# Design review: a minibinder against the peptidoglycan-binding protein LysM

The target is the bacterial peptidoglycan-binding protein LysM, or possibly one domain of it: MGNDIFYLKRDFIAFKEAVAFKESQGKYEVVNTLGYLGKYQFSRNTLHRFNIYNTQAFLRDPILQEKAFVALCKVNKWILRKDIKRSVGKTINGIKVTESGILAAAHLSGAGNVKKFLRSNGSQSFSDAYGSSIKSYMKKFGNYNVSNILGDQKAKV

The starting design is a 93-residue helical minibinder: STQEIYEVIFRTGKRFLKKYKAIGIDEAFPKQADDIKELFGVESLSEISDEDWYDDFVVQLAYAFWRFRLKNGKTLLDYTAEQAEEYLEEFLA

Predicted structure:
Amino acid sequence: MGNDIFYLKRDFIAFKEAVAFKESQGKYEVVNTLGYLGKYQFSRNTLHRFNIYNTQAFLRDPILQEKAFVALCKVNKWILRKDIKRSVGKTINGIKVTESGILAAAHLSGAGNVKKFLRSNGSQSFSDAYGSSIKSYMKKFGNYNVSNILGDQKAKV
Amino acid sequence: STQEIYEVIFRTGKRFLKKYKAIGIDEAFPKQADDIKELFGVESLSEISDEDWYDDFVVQLAYAFWRFRLKNGKTLLDYTAEQAEEYLEEFLA
């Protein structure tokens, strides 16, 4: 083991744990001041997409929360497939555009706002109520390999 | 419970921060320093706040425990807090 903390391969498991920690410090049973739910801080609208309506059951179901995050990533990757192809490898507002950065930004602001950000070359900027922005998420989460997540418009939990 | 496992991870992350601050942050990661600087977008490890170090330690501990599952055919969600603590103690040694 040695005296170094190990840095594992930056794959999807690492990506999801990093996003989760930023969103909720990894806590499954939290609701923030805006009503976002769980480890990944889902909105109710996002949960309704996956036919999840019982929020208390969701908060107590870590397996469902994990499945919902994977499903959302698949949906967002499908929605953004052309924008990923066009924009990955470019630098926008000083940030290298990557697949993992795009997926993290889509989780923060929705795929539609990521499209607007990318297609405007960064002139349209989006932030949440806590000061997090598409740019900041793309920078923070931009160094992960998420290629094993395949775009799926109809992904389910 | 799964939340109890994450509480063990959180406590272990605090112990990691304490350990590496006692060693000296600039000396704690001789082989990984350049990778860490790139990940945080800094020129020196000393630019990284205690909060950011703690966050990263928690993520790495969570990932290490998920990696452990492959050997045992289980996931983080299948372990007790006691099992998680036993496994994670090896990283503090």

The site combines a helical surface of the target, including I13, A14, E17, A18 and F21, with neighbouring loops. Binder helix 3 lies along that surface, while binder helix 1 reaches target Q25, Y28 and K39. Binder helix 2 and the loop before it meet the target's N-terminal loop.

All structures and binding effects described here are computed, not measured. Each round makes substitutions in the baseline, the best binder so far.

## Round 1: D55I

Binder D55, in helix 3, rests against target F21. Isoleucine is predicted to be tolerated, with no clear gain, and is not kept. I55 still meets that ring, but binder V59 loses contact with it and binder W66 leaves target I13, which may offset any benefit of a nonpolar side chain.

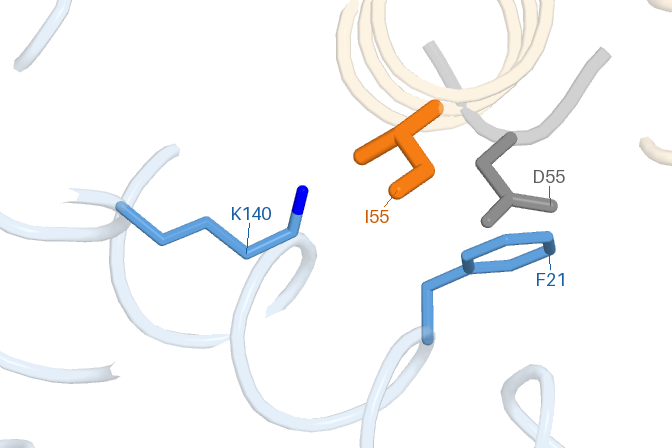
D55I beside target F21 and K140, with the old side chain in gray, the new one in orange and target residues in blue. Throughout, dashed lines are the polar contacts of just the one model drawn; the text follows the consensus of the predictions, so the two can differ.

## Round 2: Q32F

In helix 2, binder Q32 lies against target D4. The phenylalanine variant scores below the baseline. It has no reliably modelled binding mode, though a rigid ring may fit poorly beside this target loop.

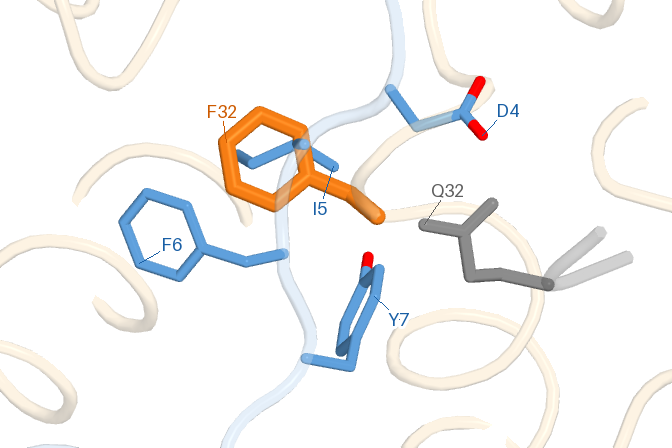
Q32F laid onto the baseline pose, near target D4, I5, F6 and Y7.

## Round 3: Y6A, A28L and D56G

Binder Y6 hydrogen-bonds to target E17 and K39 and leans on target Y28. Binder A28 grazes target N3, and binder D56 hydrogen-bonds to target Y7. Together the substitutions are predicted to diminish binding. The pose is uncertain; removing hydrogen-bonding side chains is a plausible cost, but no single change can be blamed.

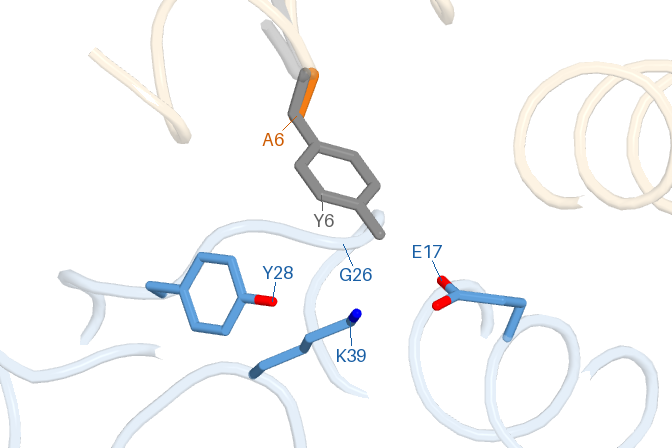
Y6A among target E17, G26, Y28 and K39.

## Round 4: Q3Y, F16S and I36M

Binder Q3 brushes target K27 and Y28, while binder F16 and I36 make no lasting contact with the target. This combination is predicted to destabilize the complex. No dependable pose explains why, although losing F16 could weaken the binder's own packing.

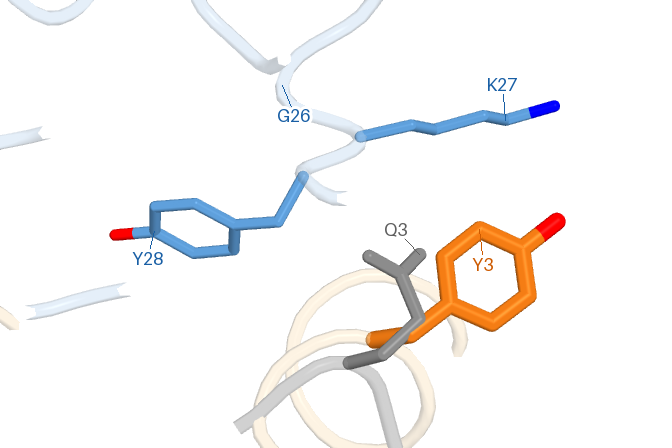
Q3Y next to target G26, K27 and Y28.

## Round 5: I36L, R67K and F91T

These binder residues, in helices 2, 3 and 4 respectively, have no consistent target partner. The variant scores about level with the baseline and is set aside. Binder L36 now meets target Y7, binder K67 skims target I13, and binder T91 stays clear. Elsewhere, binder Y20 reaches target I5 and binder Q60 hydrogen-bonds to the backbone of target L8, while binder V59 loses target F21. New contacts do not guarantee a better prediction.

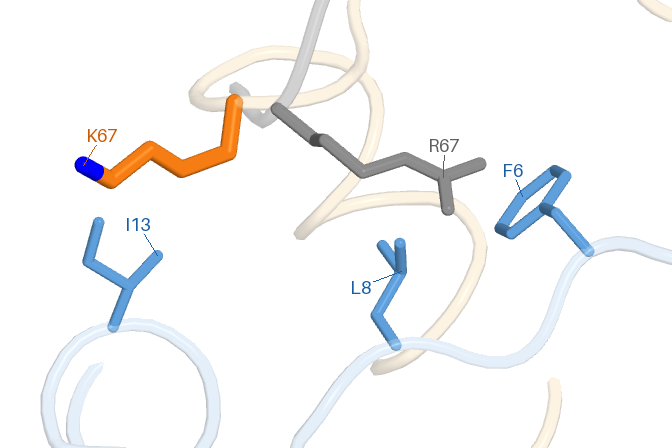
R67K with target F6, L8 and I13.

## Round 6: V59W

Binder V59, in helix 3, nestles against target E17, A18 and F21. Tryptophan is predicted to be damaging. The binder cannot be placed with confidence, perhaps because an indole is too large for the space between the helices.

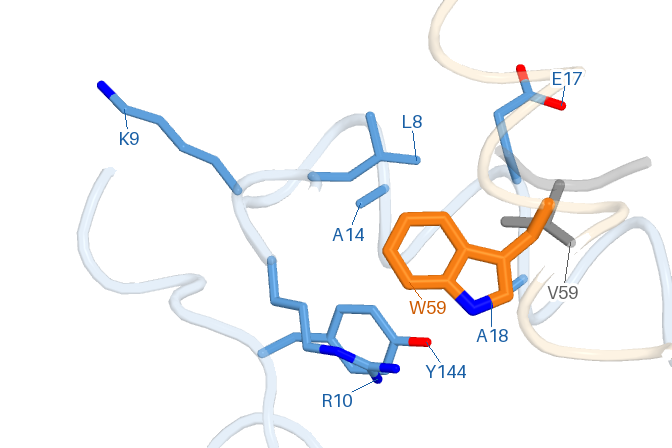
V59W with nearby target residues, including R10, A14, E17 and A18.

## Round 7: Y6M

From helix 1, binder Y6 forms hydrogen bonds with target E17 and K39 and touches target Y28. Methionine scores below the baseline. Its contacts are unresolved, but like alanine it lacks the ring and hydroxyl, which suggests that one or both matter.

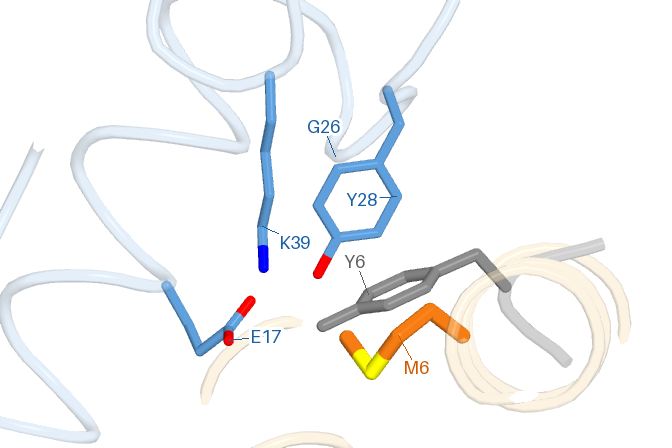
Y6M among target E17, G26, Y28 and K39.

## Round 8: F29V, D55E and V59R

Binder F29, in a loop, touches target I5. Binder D55 and V59 share target F21, with the valine also meeting target E17 and A18. Binding is predicted to diminish. No trustworthy pose emerges; crowding by arginine at position 59 is one possibility, but it is not isolated.

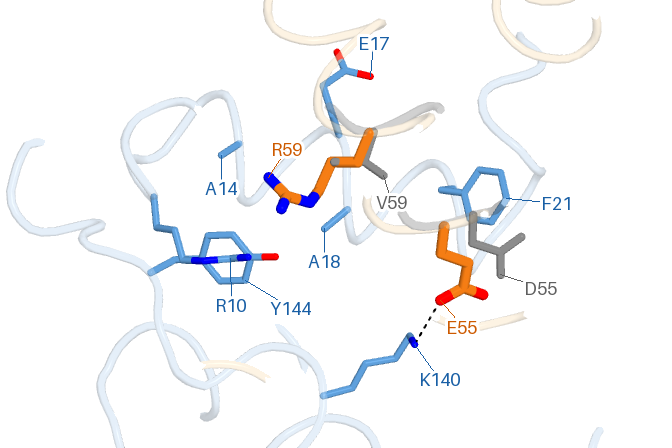
V59R and D55E with target residues including E17, A18, F21 and K140.

## Round 9: A28K, Q60I and F91I

Binder Q60 sits against target I5 and Y7, binder A28 only grazes target N3, and binder F91 has no regular target partner. The set is predicted to destabilize the complex. The modelled placement is too uncertain to supply a cause.

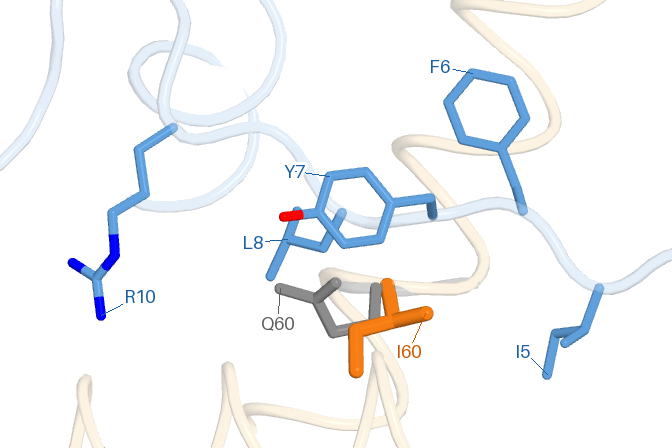
Q60I beside target I5, F6, Y7, L8 and R10.

## Round 10: V59F

Phenylalanine replaces the binder valine that faces target E17, A18 and F21. The result scores below the baseline, with no convincing pose. Every larger residue tried here, alone or in combination, fares worse, which points to limited room.

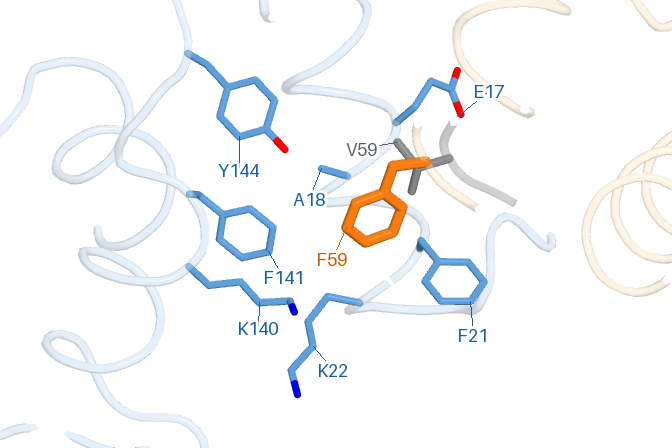
V59F with target residues including E17, A18, F21 and Y144.

## Round 11: K31R, A62N and A64Y

Binder K31 lightly touches target D4, binder A62 sits against target E17, and binder A64 has no persistent target contact. These substitutions are predicted to be damaging. Asparagine might crowd target E17, but with simultaneous changes and an unresolved pose, that is conjecture.

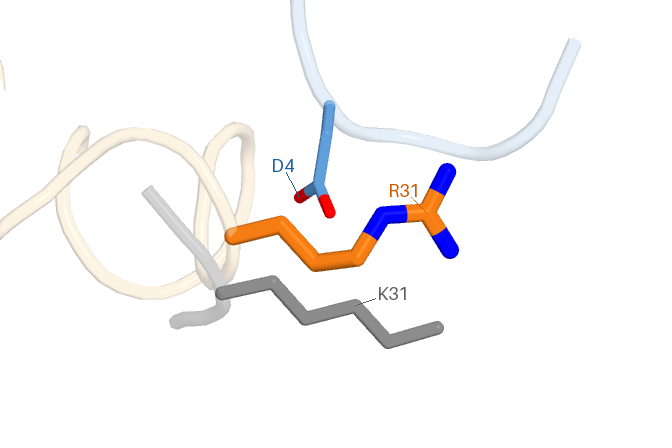
K31R laid onto the baseline pose, near target D4.

## Round 12: E38L, D55I and R67W

Binder D55 contacts target F21, whereas binder E38 and R67 do not steadily engage the target. The variant scores below the baseline, which is still the starting design. Its contacts cannot be assigned. Since D55I alone is tolerated, the penalty probably involves E38L, R67W or the combination.

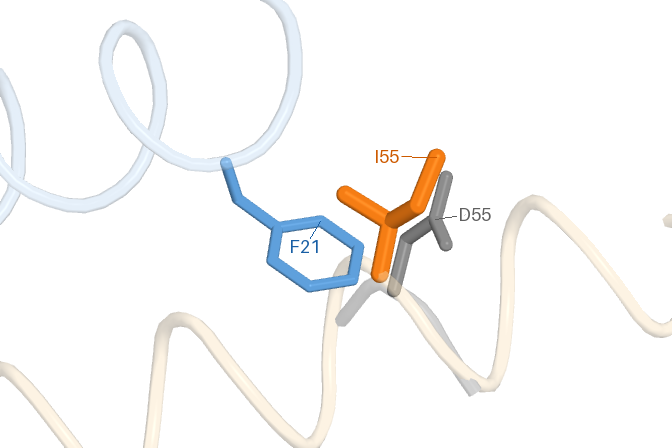
D55I beside target F21, with the variant laid onto the baseline pose.

## Round 13: Y63A

Binder Y63, in helix 3, contacts target L8, D11, I13 and A14 and hydrogen-bonds to that aspartate. Alanine is predicted to boost binding greatly, and this variant becomes the baseline.

Binder A63 keeps target I13 and A14. Binder R67 now lies against target I13 and hydrogen-bonds to the backbone of target K9. Binder Y6 adds packing against target E17, while binder F57 loses target I5. The tyrosine, despite its contacts, probably obstructs a closer fit.

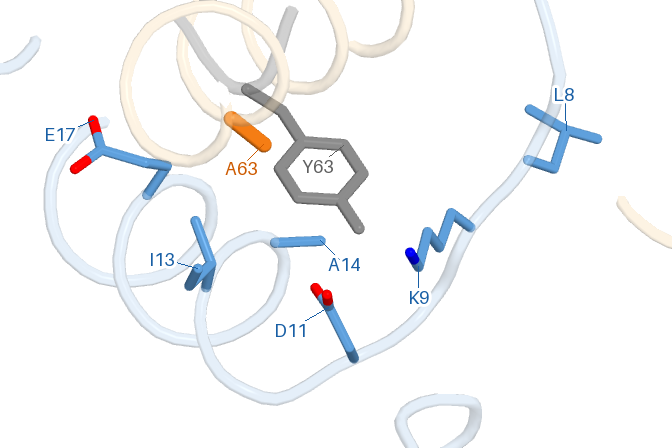
Y63A with target L8, K9, D11, I13, A14 and E17.

## Round 14: L39F, L70E and L76I

Binder L39, in helix 2, meets target R10. Binder L70 skims target I13, and binder loop residue L76 rests on target P62. The combination is predicted to be advantageous and joins Y63A in the baseline.

Binder F39 spans target R10, N143 and Y144, and its backbone hydrogen-bonds to the asparagine. Binder I76 adds target Y28, while binder E70 remains peripheral. Binder T75 and L77 pick up target I63 and P62, respectively. Losses include the hydrogen bond from binder W66 to target E17. Broader packing may explain the gain, but no substitution can be credited alone.

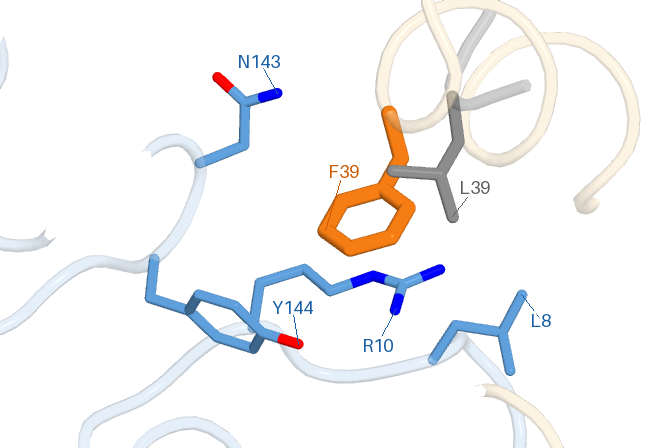
L39F with target L8, R10, N143 and Y144.

## Round 15: Q32R, F39I and Q60S

In the current baseline, binder Q32 hydrogen-bonds to the backbone of target F6, Y7 and L8. Binder F39 covers target R10, N143 and Y144, and binder Q60 touches target L8. The substitutions are predicted to diminish binding.

Binder R32 forms a salt bridge with target D4 instead. Binder I39 keeps the backbone hydrogen bond but packs only against target R10, and binder S60 disengages. The salt bridge apparently does not repay these combined losses.

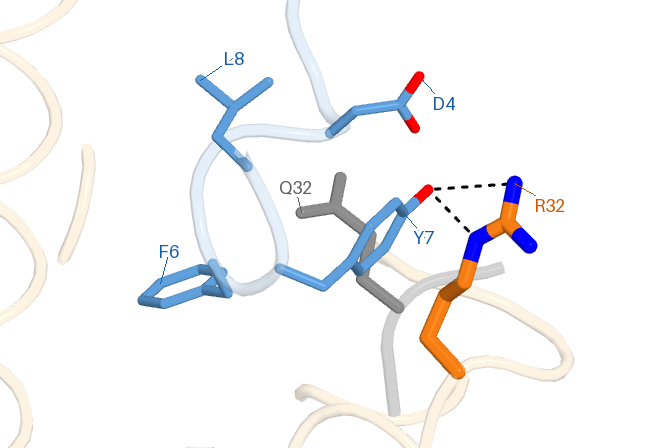
Q32R near target D4, F6, Y7 and L8.

## Round 16: T2W, Q32M and F91N

Binder T2 touches target Y28, binder Q32 holds the target loop's backbone, and binder F91 now meets target F6. This variant scores far below the baseline.

The binder shifts. Its W2 adds target P62, its N91 still meets target F6, and its M32 lies against target F6 and L8 without hydrogen bonds. Binder F39 also loses its bond to target N143. Removal of the glutamine amide is a likely contributor, though not isolated here.

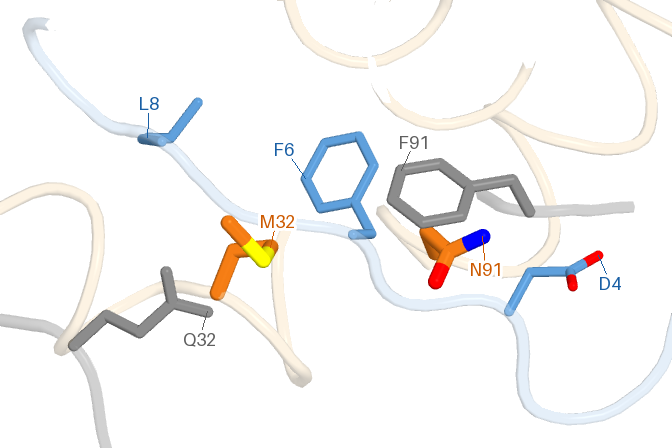
Q32M and F91N near target D4, F6 and L8, with the old binder laid onto the new pose.

## Round 17: Q32Y

Only binder Q32 changes, the residue bonded to the backbone of target F6, Y7 and L8. Tyrosine is predicted to destabilize the complex severely. Binder Y32 finds no stable partner, the pose moves, and binder F39 trades target N143 and Y144 for target L8 and K9. Glutamine's slim amide, both donor and acceptor, probably suits this loop in a way that none of its replacements can match.

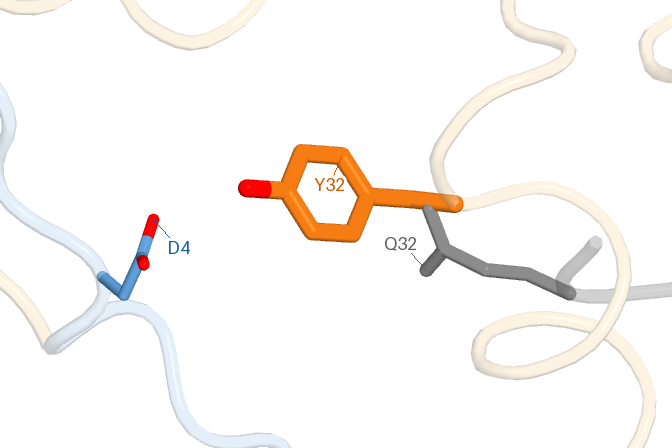
Q32Y near target D4, with the old binder laid onto the new pose.

## The design with L39F, Y63A, L70E and L76I

The best design comes from round 14, scores far above the start and has a confidently predicted interface: STQEIYEVIFRTGKRFLKKYKAIGIDEAFPKQADDIKEFFGVESLSEISDEDWYDDFVVQLAAAFWRFREKNGKTILDYTAEQAEEYLEEFLA

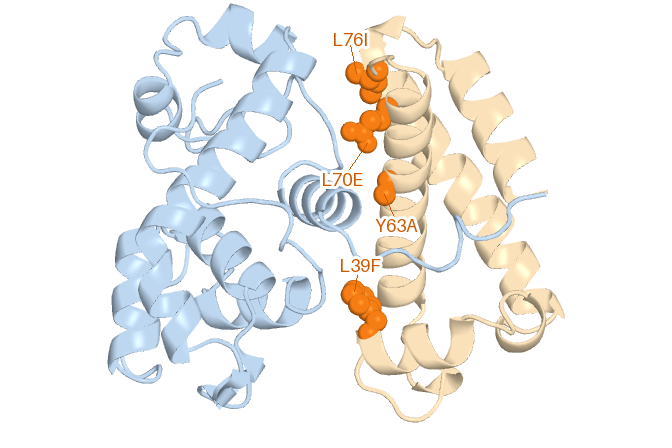
The final complex, with the target in pale blue, the binder in pale orange and side chains that differ from the start as orange spheres.

## What this target wants from a binder

The predictions favor small side chains where binder helix 3 meets target I13, A14, E17, A18 and F21. Alanine at binder position 63 and valine at 59 have direct support, while the case for alanine at 62 is weaker. Around them, binder F10 covers target F21 and Q25, binder W66 covers target I13, K16 and E66, and binder R67 forms a salt bridge with target D11.

They also favor specific polar anchors: tyrosine at binder position 6 for target E17 and K39, and glutamine at 32 for the backbone of the target's N-terminal loop. At the edges, binder F39 and I76 offer nonpolar surface to target Y144 and P62, respectively, although their support comes only from combined substitutions.

The changes to avoid are bulk at binder positions 59 and 63, removal of the tyrosine at 6, and replacement of the glutamine at 32, most clearly by an aromatic residue.